# Side-chain requirements of a minibinder against a DUF4254 domain-containing protein

The starting design is a helical minibinder of 91 residues, modelled against a helical face of a DUF4254 domain-containing protein from Mycobacteriaceae. Every statement about binding rests on a computed assessment of a predicted structure, and nothing is measured.

Target sequence: MPSDSTTRDLLSAVRQFYAVARSWHGEQPTADGAAGGIVEKALHLHAMNFGLWHHEDAARRTGAGDGEVARSKRAIDDLNDRRNAAIEDIDAALLDAFEPSQNPRAPLHTETPGTVVDRLSVLALRILHTDSATDAGPRLAVLEEQYNDLFDGLLQFLTRLRGGEVRFKLYRQFKSAGQRSYCALFEVPESG

Starting design: MPEEDRREIVDLLREAAKAMKRGASESELRERAYKVRAAADRAKAAGGRRMSYAMAQFLLVEGRNEAGISPGEIDIDELLAIIVEALREPR

This is the structural model for those sequences.
């Protein structure tokens, strides 16, 4: 089935998130992957999250000037827009790949695979950042457990989607021209 | 994890990935997995903690990438299973 390779390719790309981020030392994300396959789309999303993490890290460092903070905020807004688009690109590609297996009577899952991939990208970056910190052992163990559970969850989710046991929907978003205001708040999950 | 311990483990995983690409037997892959476990045990004894499944996966992918092995050229799930089995084996 065509969807078997798409699932395997997506999972392979997710497995790369930690290693690729480590190799991207500094600000060397991959080229924009709008025209690429599912692997390129996942890595493109990861590059947006890598950029967001790097700007957040720069803002935390002592000595950041006012001009650097302002430039970082504009870059963060742009990256959040591109992150949201990248999530939608992954979901659109999966809907295309799973079309032969679609079952309109299957239960609707409110979370999409693209959002789960996004969460795994963020977790890989958090693990990378925590792995570099002193006395990070207990915190790192929790993050690694969360990553493993979520990866298994993605695997099961994709398997059920391929089998027609569940379905999801992609709701279109219209970007505001130029500047985002409060719509970009989805890039940072609120704590309870 | 200290960088020197991490580097040793990645180097061993790189060699395990290269061995699998050459068609090494499961027995040879297990021998290599025990070398990874020994390095992980030394890192743990030096004040670290037990290597998780997630970290083993991350470092294996890094080693594969360093070897120039593209995704799909080896069955990374099979190799990871062999590595993790050795890491979790009781003393």
């Amino acid at each position: 089935m065509p969807s078997d390779s798409t699932t395997r390719d997506l999972l392979s790309a997710v497995r790369q998130f930690y290693a690729v981020a480590r190799s991207w030392h500094g600000e060397q994300p991959t080229a924009d992957g709008a025209a690429g396959g599912i692997v390129e789309k996942a890595l493109h999303l990861h590059a947006m999250n890598f950029g967001l993490w790097h700007h957040e890290d720069a803002a935390r460092r002592t000595g950041a000037g006012d001009g650097e903070v302002a430039r970082s905020k504009r870059a963060i807004d742009d990256l959040n827009d591109r992150r949201n688009a990248a999530i939608e690109d992954i979901d659109a590609a999966l809907l295309d790949a799973f079309e032969p297996s679609q079952n309109p009577r299957a239960p609707l899952h409110t979370e999409t695979p693209g959002t789960v991939v996004d969460r795994l990208s963020v977790l890989a970056l958090r693990i990378l950042h925590t792995d570099s910190a002193t006395d990070a052992g207990p915190r790192l163990a929790v993050l690694e457990e969360q990553y493993n559970d979520l990866f298994d969850g993605l695997l099961q989710f994709l398997t059920r989607l391929r089998g027609g046991e569940v379905r999801f929907k992609l709701y279109r978003q219209f970007k505001s021209a130029g500047q985002r205001s409060y719509c970009a708040l989805f890039e940072v999950p609120e704590s309870g | 994890m200290p960088e020197e311990d991490r580097r040793e483990i990645v180097d061993l995983l790189r060699e395990a990935a290269k061995a699998m690409k050459r068609g090494a037997s499961e027995s040879e892959l297990r021998e290599r997995a025990y070398k990874v476990r020994a390095a992980a045990d030394r890192a743990k004894a030096a004040g670290g903690r037990r290597m998780s499944y997630a970290m083993a996966q991350f470092l294996l992918v890094e080693g594969r990438n360093e070897a120039g092995i593209s995704p799909g050229e080896i069955d990374i799930d099979e190799l990871l299973a062999i590595i993790v089995e050795a890491l979790r084996e009781p003393r």

Helix 3 of the binder lies at the centre of the interface, with F58 against target Y18, I127 and Y147. In the preceding loop, binder R49 and S52 converge on target E144. Elsewhere, binder E3 and E62 pair with target R22, and binder D77 with target R15. Each candidate is made from, and compared with, the parent sequence, meaning the best design so far.

1. The change R49K, in the loop before helix 3, is predicted to diminish binding sharply. Arginine lies along target G137, L140 and A141 and forms a salt bridge with E144, whereas lysine keeps only the G137 contact. A new hydrogen bond from binder R6 to target Y18 does not compensate. Positive charge alone seems insufficient without arginine's reach and broad guanidinium group.

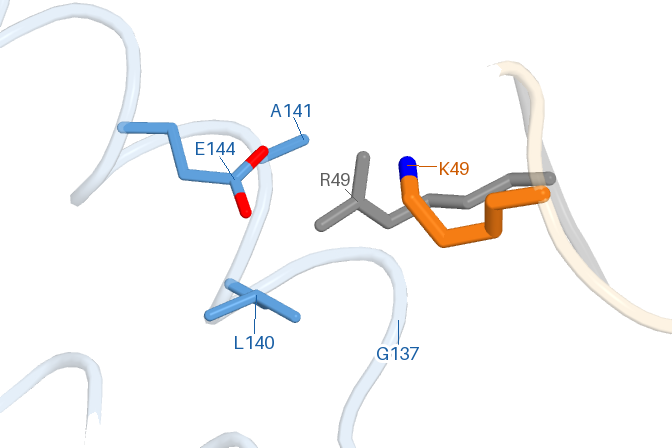
R49K beside target G137, L140, A141 and E144, with the old side chain in gray, the new one in orange and target residues in blue. Here and below, any dashes link polar atoms that lie close in one sampled model; a bond that most other predictions lack is treated as absent in the text.

2. With R49Y, the candidate is a far poorer predicted binder. It has no reliable placement on the target, so its contacts cannot be read. Tyrosine offers a surface for packing but no charge to pair with target E144, which may explain the loss.

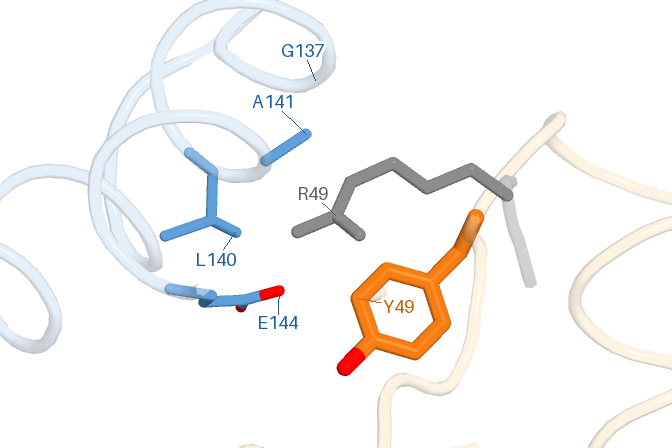
R49Y overlaid on the parent pose, with target G137, L140, A141 and E144.

3. Predicted binding is greatly reduced by Q57L, in helix 3. Glutamine rests against target R15, while the leucine candidate finds no well-defined binding mode. A polar amide plausibly suits this charged neighbour better than a branched hydrocarbon does.

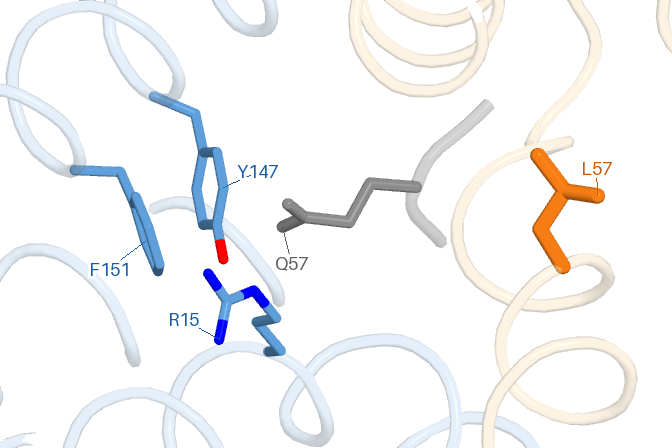
Q57L overlaid on the parent pose, with target R15, Y147 and F151.

4. A54G, also in helix 3, is computed to be highly unfavorable. The methyl group that sits against target E144 is removed, and the arrangement of the complex becomes uncertain. Glycine may cost both this packing and some helix stability.

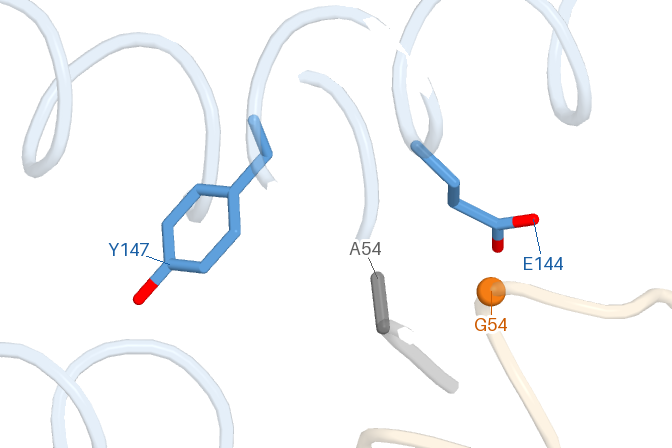
A54G with target E144 and Y147.

5. Back in the loop, R49M is expected to hurt binding severely. Methionine could mimic the aliphatic stem of arginine along target G137, L140 and A141, yet no dependable pose emerges. Together with the lysine and tyrosine candidates, this points to the salt bridge with target E144 as the likely requirement.

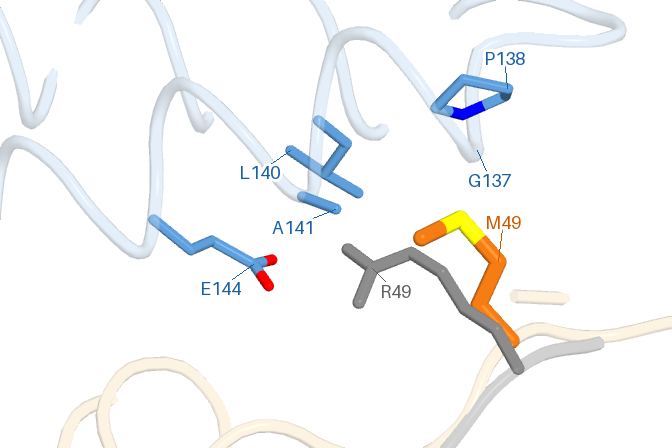
R49M overlaid on the parent pose, with target G137, P138, L140, A141 and E144.

6. Combining S52T in the loop with M55H and E62A in helix 3 gives a much poorer predicted binder. In the parent sequence, S52 hydrogen-bonds to target E144, M55 lies against target Y18 and E144, and E62 pairs with target R22. The candidate cannot be placed with confidence, and any of the three changes could be responsible.

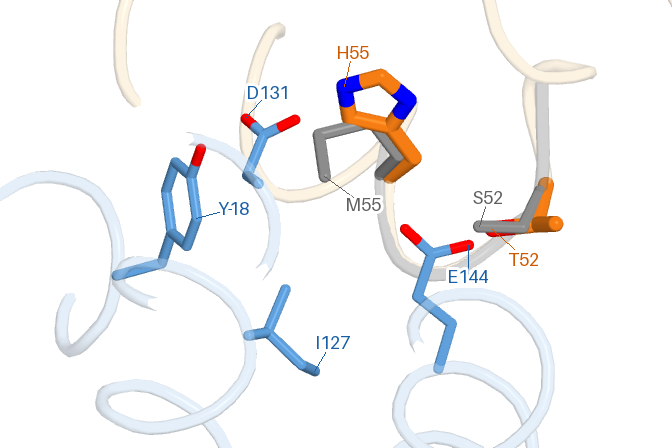
M55H and S52T overlaid on the parent pose, with target Y18, I127, D131 and E144.

7. The single change S52H is predicted to diminish binding greatly. Histidine still touches target E144 but lacks the hydrogen bond that serine makes to it. A small hydroxyl appears to meet this carboxylate in a way that the bulkier ring does not.

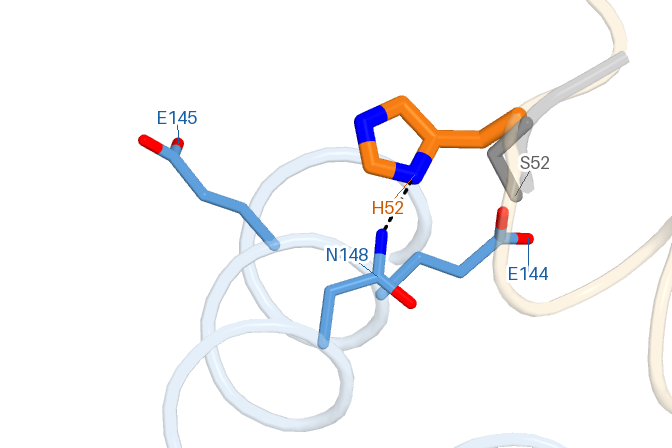
S52H with target E144, E145 and N148.

8. Together, S52D, Y53F and D77R are computed to be strongly unfavorable, and the binding mode is left unresolved. S52D would put an acid beside target E144, and D77R, in helix 4, would turn the salt bridge with target R15 into a meeting of like charges. Y53F removes a hydroxyl from a helix 3 residue that only grazes target N148. Repulsion is a reasonable explanation, though no change is isolated.

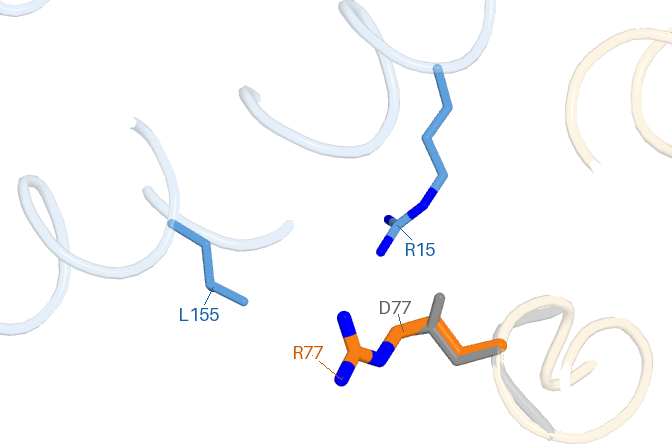
D77R overlaid on the parent pose, with target R15 and L155.

9. Predicted binding is improved by A17V, in helix 1. Neither alanine nor valine makes a lasting contact with the target, although binder E62 now rests against target A19. The contacts do not clearly explain the gain, which might come from altered packing within the binder. This candidate becomes the parent sequence.

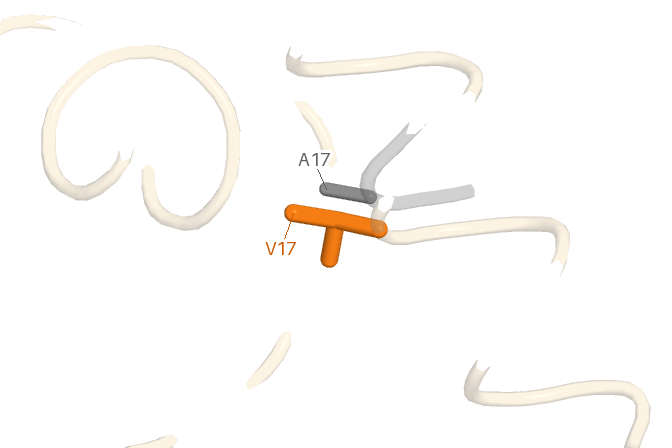
A17V, with no target residue near enough to be drawn.

10. D77S, in helix 4, is expected to hurt binding. Serine still reaches target R15, but through a hydrogen bond in place of a salt bridge. The negative charge therefore seems to contribute, and the parent sequence keeps D77.

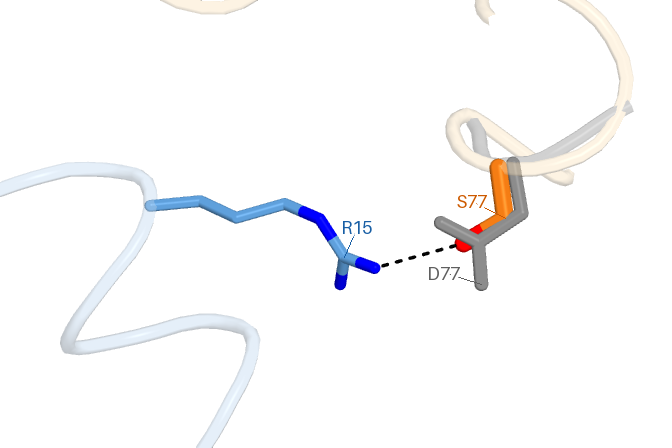
D77S with target R15.

11. The candidate carrying Y53K, S70K and E78A is a far poorer predicted binder, with no trustworthy pose. Binder Y53 lies against target N148 in the parent sequence, whereas S70, in a loop, and E78, in helix 4, have no consistent target partner. Either the lost ring or the added positive charge near an arginine-rich surface could matter.

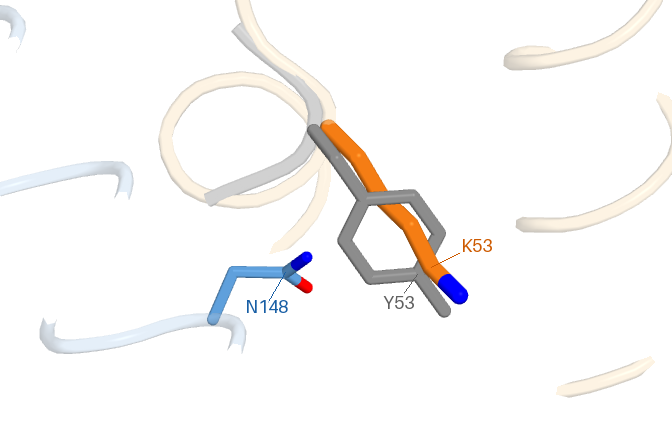
Y53K overlaid on the parent pose, with target N148.

12. In helix 3, F58Y is computed to be very unfavorable. Phenylalanine nestles among target Y18, I127 and Y147, and with tyrosine the binder's position is no longer well defined. This largely nonpolar site probably lacks the room, or a hydrogen-bond partner, for an extra hydroxyl.

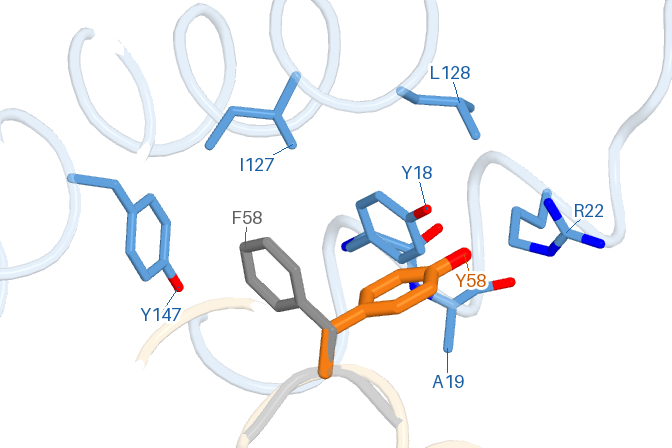
F58Y overlaid on the parent pose, with target Y18, A19, R22, I127, L128 and Y147.

13. When Y53K is made alone, predicted binding is greatly reduced. The ring that meets target N148 is gone, and no reliable complex is modelled. This change is thus enough to produce a large loss like that of candidate 11, perhaps because a flexible, charged chain cannot replace aromatic packing.

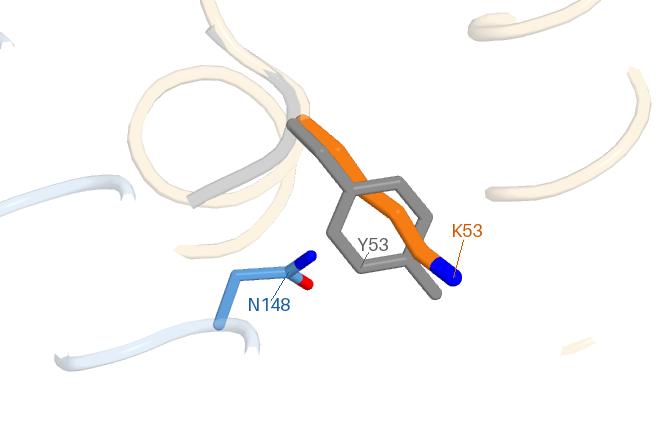
The single change Y53K overlaid on the parent pose, with target N148.

14. K44Y, R64Q and G72E are jointly predicted to boost binding. In the loop after helix 3, where glycine had no steady partner, E72 forms a salt bridge with target R8, despite lying near the like-charged target D9. R64Q gives up glancing contacts with target S12 and Q16, and position 44, in helix 2, remains outside the interface. Binder R49 shifts its packing toward target A141 and away from G137 and L140. The new salt bridge is a plausible contributor, but the changes are not tested separately. All three pass into the parent sequence.

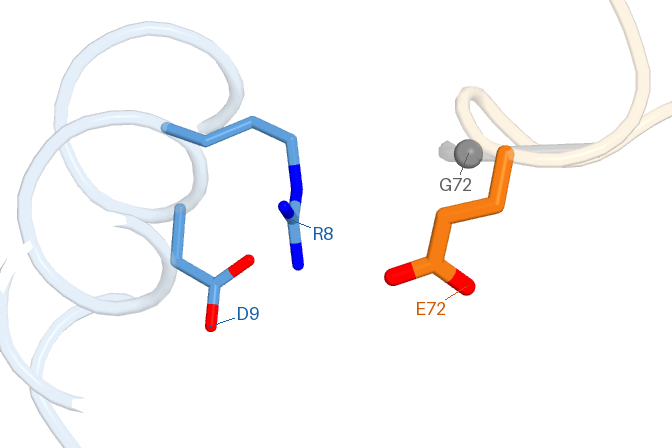
G72E with target R8 and D9.

15. A candidate with P2S, Y53K and A86V is a much poorer predicted binder, and its placement is uncertain. Binder P2, near the amino terminus, and A86, in helix 4, have no stable target contacts to lose. Y53K, which removes the ring beside target N148 and is unfavorable alone, is the likeliest cause.

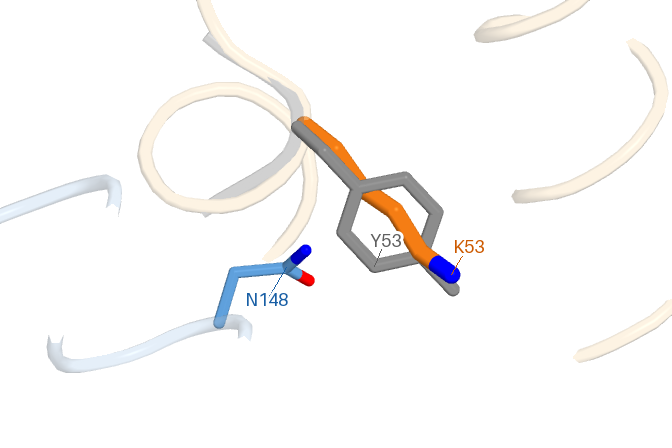
Y53K from this three-change candidate overlaid on the parent pose, with target N148.

The best design overall is candidate 14, which carries A17V, K44Y, R64Q and G72E. It is a far better predicted binder than the starting design, and its interface is modelled with confidence.

Final design: MPEEDRREIVDLLREAVKAMKRGASESELRERAYKVRAAADRAYAAGGRRMSYAMAQFLLVEGQNEAGISPEEIDIDELLAIIVEALREPR

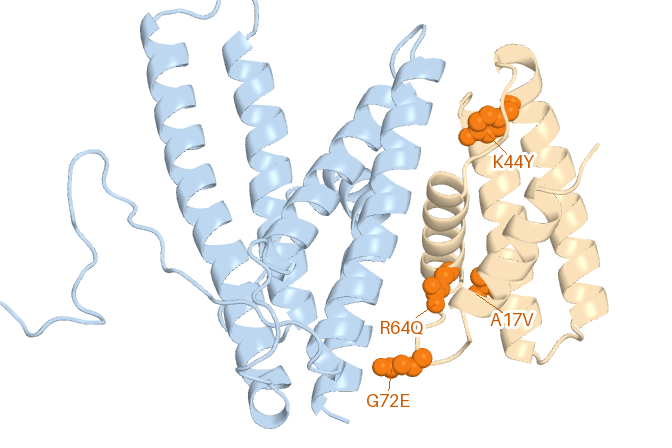
The final complex, with the target in pale blue, the binder in pale orange and side chains that differ from the start as orange spheres.

The predictions favor a binder that surrounds target E144 with arginine at position 49 for a salt bridge, serine at 52 for a hydrogen bond and alanine at 54 for close packing. Along helix 3, they favor phenylalanine at 58 against target Y18, I127 and Y147, tyrosine at 53 against target N148, and glutamine at 57 beside target R15. Acidic binder residues meet the target's arginines: D77 pairs with R15, E3 and E62 with R22, and E72 with R8, although only D77 is tested alone. Away from the interface, valine is preferred to alanine at binder position 17.

The predictions argue against removing the charge at binder position 77, placing glycine at 54 or leucine at 57, and exchanging the ring at 53 for lysine. Even seemingly conservative changes, such as R49K and F58Y, are best avoided, since this target appears to ask for a particular side-chain shape as well as the matching charge or polarity.